Researcher: The target is Elongin-B, with this sequence: MDVFLMIRRHKTTIFTDAKESSTVFELKRIVEGILKRPPDEQRLYKDDQLLDDGKTLGECGFTSQTARPQAPATVGLAFRADDAFEALRIEPFSSPPELPDVMKPQDSGSSANEQAVQ

The starting minibinder is: ESEPARQMREFLARQYGRLYRFVKEYNDDARTEEGDPEVFRLILRNFMRVFRKALREKLRELREMAQ

Folding the sequences together gives this model.
């Protein structure tokens, strides 16, 4: 089964899919192919919990039911600088843009737009 | 407006917001020379792959709602 993820560090967000049966290490290889940092320079997190390389994404709590294409789950990412890993830090997303008029609800104010941006 | 049309409009608004934030946040860094065009290309390719699967999922939901 596939899980759909946002891998987030600082201002960077990577959307990806992976097998629920794939390992955290294999996910680090995907990150390496994009951000060019090897797995031994990466830490991956679910919330604040550091994930072990040998565990599957399913064992870490990422399931096809909760990590869906329309609502991907977040994986935190931290890099090693020299001899120490940075602290996990994910910038909040910027304010949502004003929606074009054709995307706005016909009878309501702009509050639905704010919800829809997520 | 019909319920399927409303749900499609809301789905597209969410994808518009995700794309805007992705481009805005990455491009701000790229304009300070920290961005790599190949890294941006790979990130965009993955976004598009996930978007296509999200669209397929939404269309399936709308088809089932019409049953």
């Amino acid at each position: 089964m596939d899980v759909f993820l946002m891998i987030r560090r600082h201002k960077t967000t990577i959307f990806t899919d992976a097998k629920e049966s794939s390992t955290v290490f294999e996910l680090k290889r995907i990150v390496e192919g994009i951000l060019k940092r090897p797995p031994d320079e990466q830490r991956l997190y679910k919330d604040d919990q550091l994930l072990d390389d040998g565990k599957t994404l399913g064992e870490c709590g990422f399931t096809s039911q909760t990590a869906r294409p329309q609502a991907p789950a977040t994986v935190g990412l931290a890099f090693r600088a020299d001899d120490a890993f940075e602290a996990l830090r994910i910038e909040p997303f910027s304010s949502p843009p004003e929606l074009p008029d054709v995307m706005k609800p016909q009878d309501s104010g702009s509050s639905a737009n704010e919800q829809a941006v997520q | 407006e019909s319920e399927p049309a409303r749900q499609m409009r809301e789905f597209l608004a969410r994808q518009y917001g995700r794309l805007y934030r992705f481009v805005k946040e990455y491009n701000d860094d790229a304009r300070t020379e920290e961005g790599d065009p190949e890294v941006f290309r790979l990130i965009l390719r993955n976004f598009m792959r996930v978007f296509r699967k999200a669209l397929r999922e939404k269309l399936r939901e709308l088809r089932e709602m019409a049953q």

Modeller: All structures and binding effects discussed here are computed predictions, not measurements.

Researcher: Does R to Q at position 9 of the binder reduce predicted binding?

Modeller: Yes, it reduces it. This first-helix arginine lies against target M103 and P105, whereas glutamine finds no lasting contact and the binder shifts. Arginine's reach may matter. The starting design remains the parent sequence.

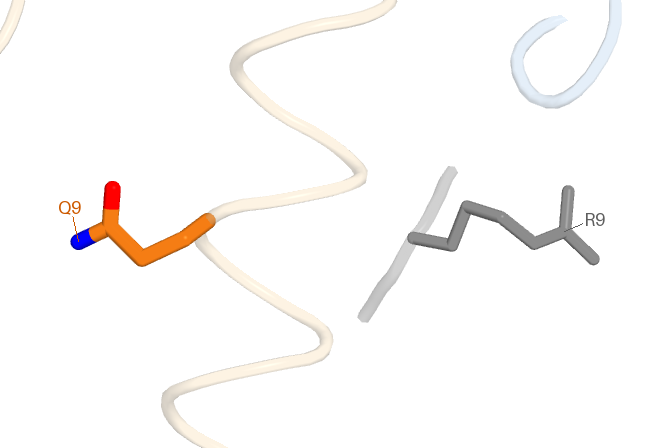
R to Q at position 9, with the old binder overlaid on the new pose; close-ups show old side chains in gray, new ones in orange and target residues in blue, though none is near enough here. Only one of the repeated predictions is pictured each time, with dashes for its possible hydrogen bonds; the description keeps to bonds found in a majority of the models.

Researcher: True or false: R to N at position 21 strengthens binding.

Modeller: True, predicted binding improves greatly. In the first helix, asparagine keeps arginine's contact with target F93 and its hydrogen bond to the S94 backbone, but gives up V117. Binder R9 also gains a bond to the target's K104 backbone. A compact polar residue may let the helix settle better. This becomes the parent sequence.

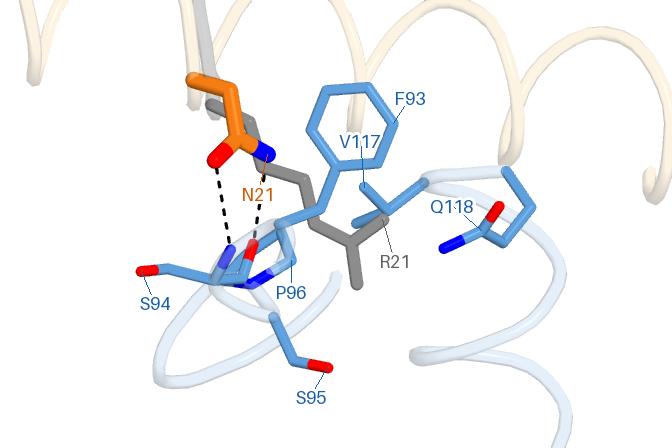
R to N at position 21, with target F93, S94 and V117.

Researcher: With N to F at position 46 and E to R at position 61, is the binder less sticky?

Modeller: Yes, far less sticky in the prediction. In the parent's second helix, N46 hydrogen-bonds to the target's F15 backbone, and E61 pairs with target R68 and bonds to Q70. The variant cannot be placed reliably, so its contacts are unknown. Crowding by the ring and repulsion between arginines are both plausible.

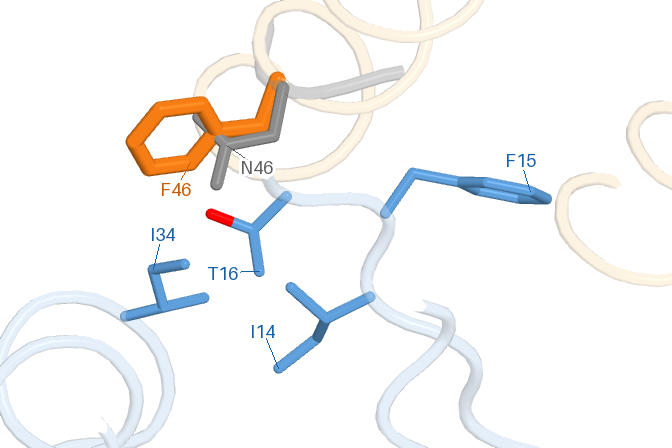
N to F at position 46, overlaid on the earlier pose, with target I14, F15, T16 and I34.

Researcher: Does D to N at position 29 loosen the binder's hold?

Modeller: No, the predicted hold becomes firmer. Aspartate, late in the first helix, has no stable partner, while asparagine hydrogen-bonds to target T12 and the K11 backbone. An amide can donate hydrogen bonds where a carboxylate cannot, which may explain the gain. The mutation is carried forward.

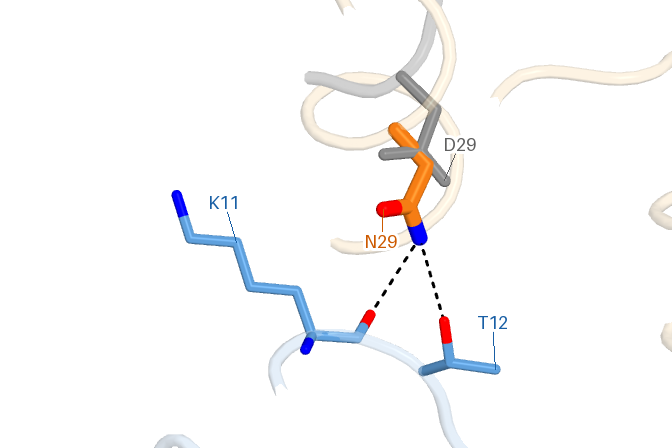
D to N at position 29, with target K11 and T12.

Researcher: Do Y to F at position 16 and N to Q at position 29 reduce binding?

Modeller: Yes, predicted binding falls sharply. First-helix Y16 nestles among target P96, L99, P100 and M103, but phenylalanine, lacking the hydroxyl, keeps no lasting contact. The longer Q29 loses asparagine's hydrogen bonds and only grazes target T12. Either mutation, or both, could be responsible.

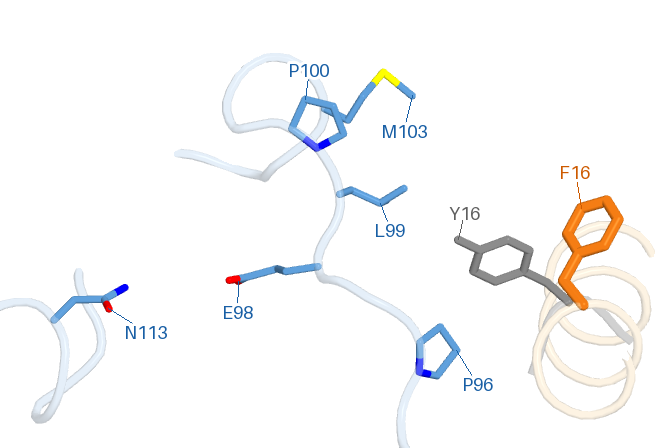
Y to F at position 16, with target P96, L99, P100 and M103.

Researcher: True or false: E to Q at position 1 with N to I at position 46 strengthens binding.

Modeller: False; modelled binding gets weaker. The binder's first residue only brushes the target in either form. I46 trades the hydrogen bond to the target's F15 backbone for contact with T16 and I34. A branched side chain may fit awkwardly beside that strand, though its effect is not isolated.

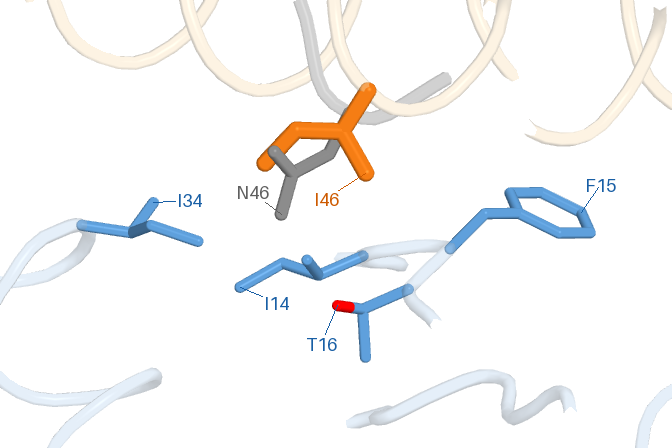
N to I at position 46, with target F15, T16 and I34.

Researcher: With F to L at position 11, does the binder become less sticky?

Modeller: Yes, it is predicted to be less sticky. Both side chains rest against target Q70 from the first helix, so the contacts do not explain the loss.

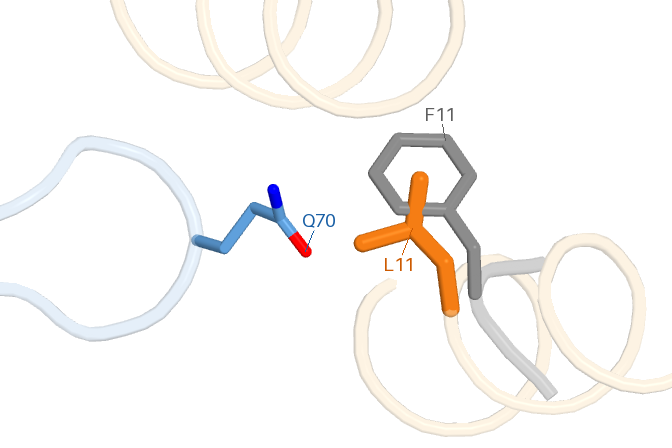
F to L at position 11, with target Q70.

Researcher: Do L to A at position 12 and A to E at position 13 weaken the hold?

Modeller: No, the computed hold is about the same. Both original first-helix residues skim target M103, and neither replacement has a stable contact. Binder Y16 loses target P100 and M103 but bonds to the P97 backbone, perhaps compensating. The parent sequence stays.

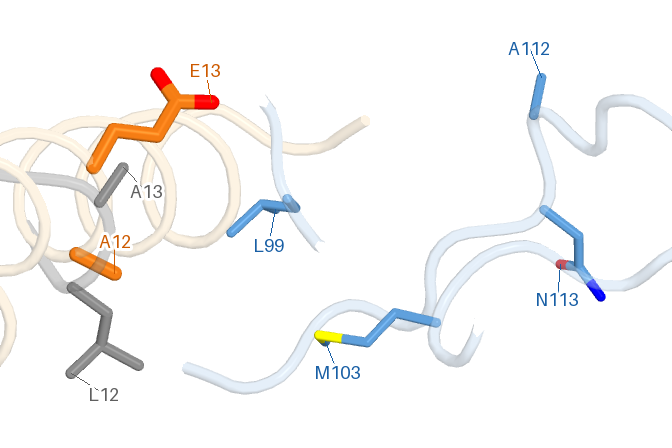
L to A at position 12 and A to E at position 13, with target L99 and M103.

Researcher: Do R to M at position 14 and E to R at position 34 reduce binding?

Modeller: No, predicted binding holds. First-helix position 14 only grazes target Q70 either way. The charge reversal in the binder's loop removes a salt bridge to target R9, and binder N29 loses its bond to target T12, so both links appear dispensable. Neither mutation is kept.

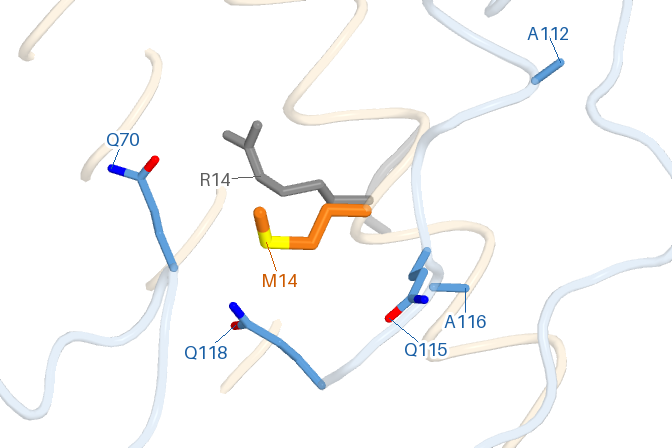
R to M at position 14, with target Q70, Q115 and A116.

Researcher: True or false: R to L at position 14 with K to H at position 24 strengthens binding.

Modeller: False; predicted binding is essentially unchanged. Leucine, like arginine, just brushes target Q70, and further along the helix histidine takes over lysine's contact with target S94. Neither positive charge seems necessary, and the parent sequence stands.

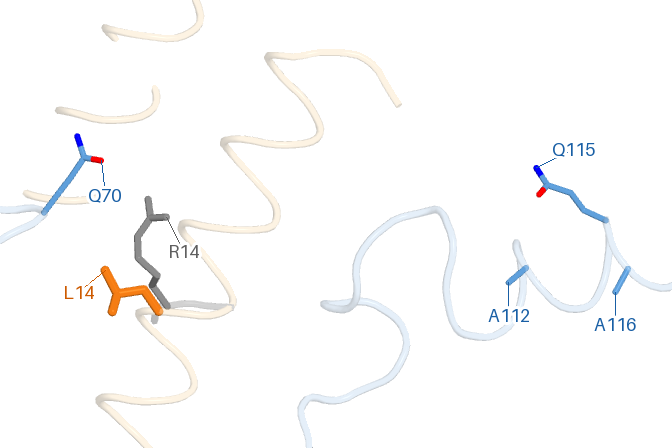
R to L at position 14, with target Q70, A112, Q115 and A116.

Researcher: With K to M at position 53, is the binder less sticky?

Modeller: No, it is modelled as about equally sticky. Both residues reach from the second helix to target F4 and P69. Lysine probably contributes through its hydrocarbon stem, which methionine mimics. The parent keeps lysine.

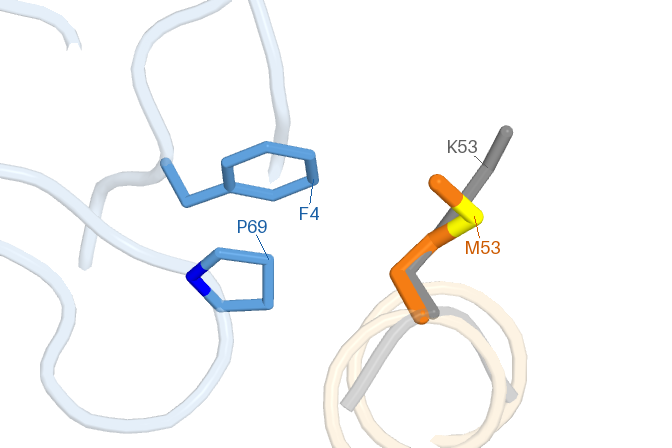
K to M at position 53, with target F4 and P69.

Researcher: Do R to F at position 9 and E to R at position 25 reduce the hold?

Modeller: Yes, the predicted hold is greatly reduced. F9 loses arginine's contacts with target M103, K104 and P105. First-helix E25 hydrogen-bonds to the side chain and backbone of target T13, whereas R25 bonds to the P92 backbone and puts positive charge beside target K11. Lost contacts and repulsion may both contribute.

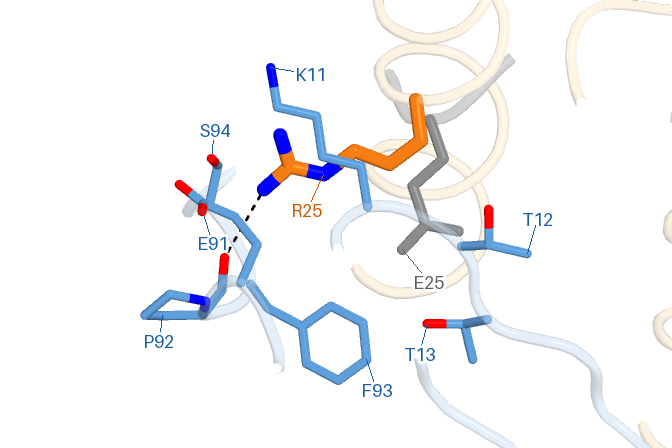
E to R at position 25, with target K11, T12, T13 and P92.

Researcher: Do F to L at position 22 and N to G at position 46 reduce binding?

Modeller: No, they increase predicted binding. First-helix F22 has no lasting contact, while leucine fits against target T13 and F15. Glycine gives up asparagine's backbone hydrogen bond and only skims target F15. Leucine's fit, the room glycine leaves, or both may help. Both mutations enter the parent sequence.

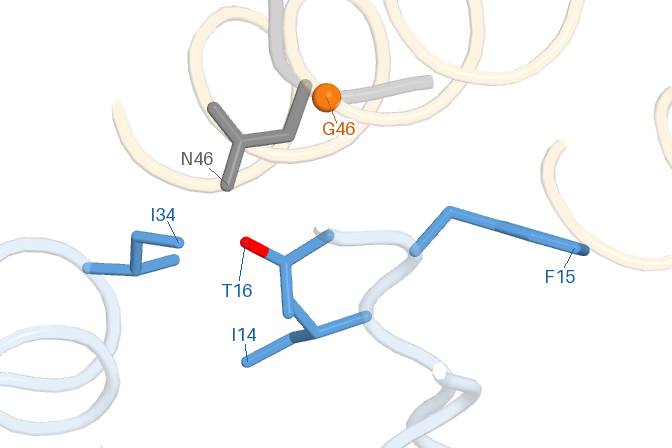
N to G at position 46, with target I14, F15, T16 and I34.

Researcher: True or false: A to V at position 13 strengthens binding.

Modeller: False; computed binding is essentially unchanged. Valine keeps alanine's contact with target L99 and adds M103, but the extra nonpolar surface brings no evident benefit. Alanine stays.

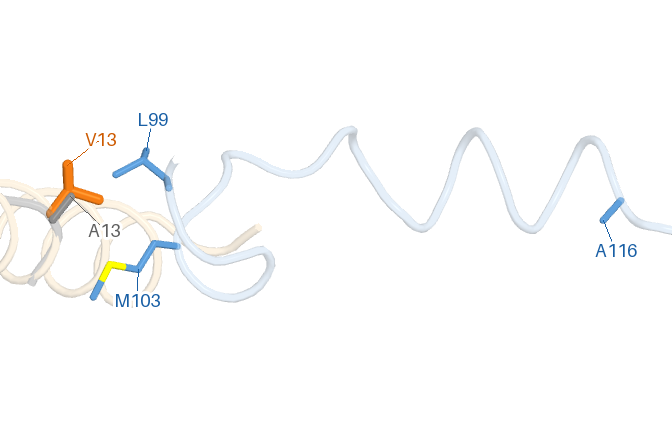
A to V at position 13, with target L99 and M103.

Researcher: With R to Q at position 49, does the binder become less sticky?

Modeller: No, it is expected to be about as sticky. This second-helix arginine forms a salt bridge with target D17, and glutamine has no stable partner. The bridge may be worth little because water competes for both charges. The parent sequence is unchanged.

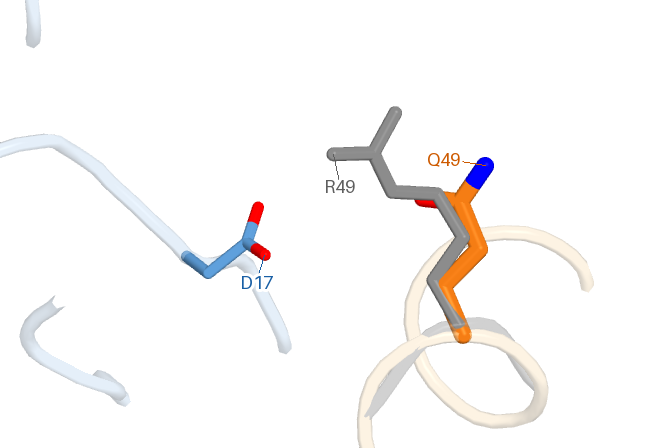
R to Q at position 49, with target D17.

Researcher: Does E to M at position 57 loosen the hold?

Modeller: No, the predicted hold is essentially unaffected. Second-helix E57 pairs with target R68, hydrogen-bonds to Q70 and touches P69, while methionine retains only P69. New contacts from binder L12 to target M103 and binder I43 to target I14 may offset the loss. Glutamate is retained.

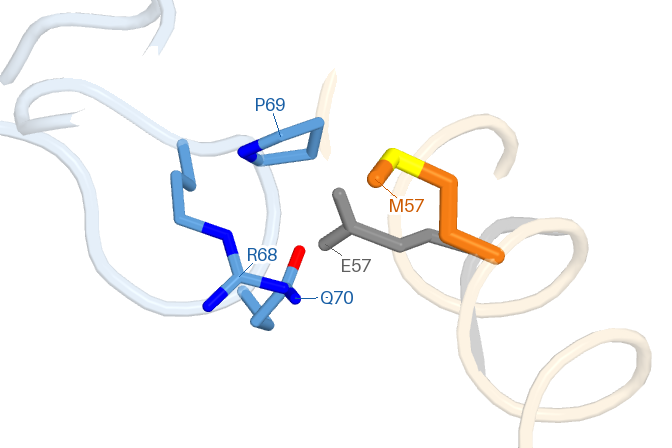
E to M at position 57, with target R68, P69 and Q70.

Researcher: Does R to W at position 18 reduce binding?

Modeller: No, modelled binding holds. First-helix R18 lies against target F15 and bonds to the backbones of Q70 and Q118. Tryptophan keeps F15 and exchanges those bonds for nonpolar contact with target M6, P72 and F93, apparently an even trade. The mutation is not carried forward.

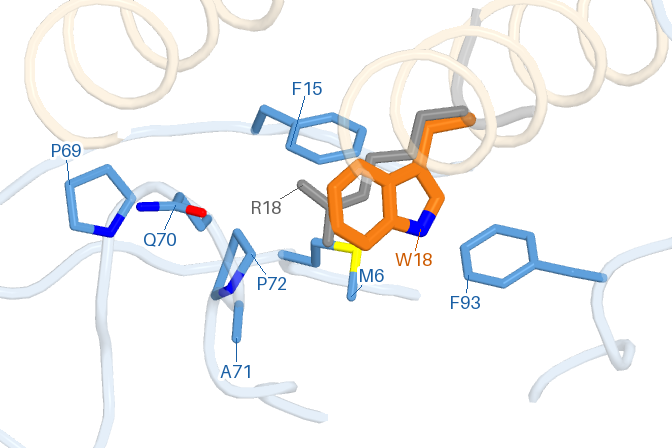
R to W at position 18, with target M6, F15, P72 and F93.

Researcher: Which variant is best overall?

Modeller: The one combining R to N at position 21, F to L at position 22, D to N at position 29 and N to G at position 46. It is predicted to bind far better than the start, with a confidently modelled interface.

Its sequence is: ESEPARQMREFLARQYGRLYNLVKEYNDNARTEEGDPEVFRLILRGFMRVFRKALREKLRELREMAQ

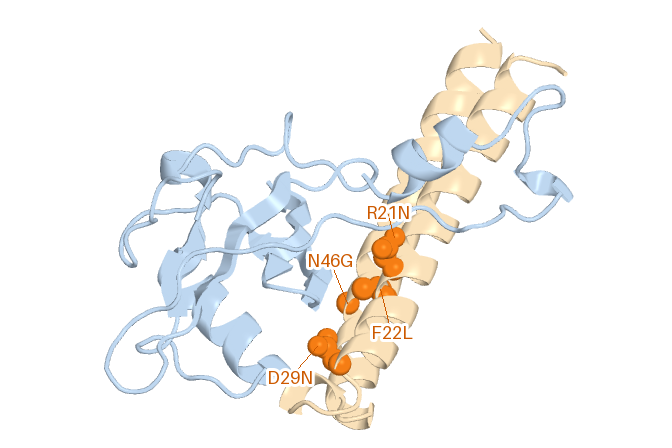
The final complex, with the target pale blue, the binder pale orange and side chains that differ from the start as orange spheres.

Researcher: What does this target want from a binder?

Modeller: The predictions favor a first helix that engages both the target's K11 to F15 stretch and its proline-rich tail. Facing the former, they favor binder L22 for nonpolar contact, acidic E25 for bonding to target T13, and the short amide of N29. Facing the tail, they favor a long arginine at 9, tyrosine at 16 and compact, polar asparagine at 21. Phenylalanine is preferred to leucine at 11.

In the second helix, binder F47 and V50 cover target F15, though no variant tests them. Position 53 accepts lysine or methionine against target F4 and P69, and position 46 seems best kept small. The evidence for positions 16, 22, 25 and 46 comes from paired mutations, so it is less certain.

The predictions argue against bulky hydrophobic residues at 46, a longer amide at 29, and positive charge at 25 or 61, near target K11 and R68, although none of these is tested alone. The salt bridges from binder positions 34, 49 and 57 each appear expendable, and extra nonpolar contact at 13 or 18 brings no clear predicted gain.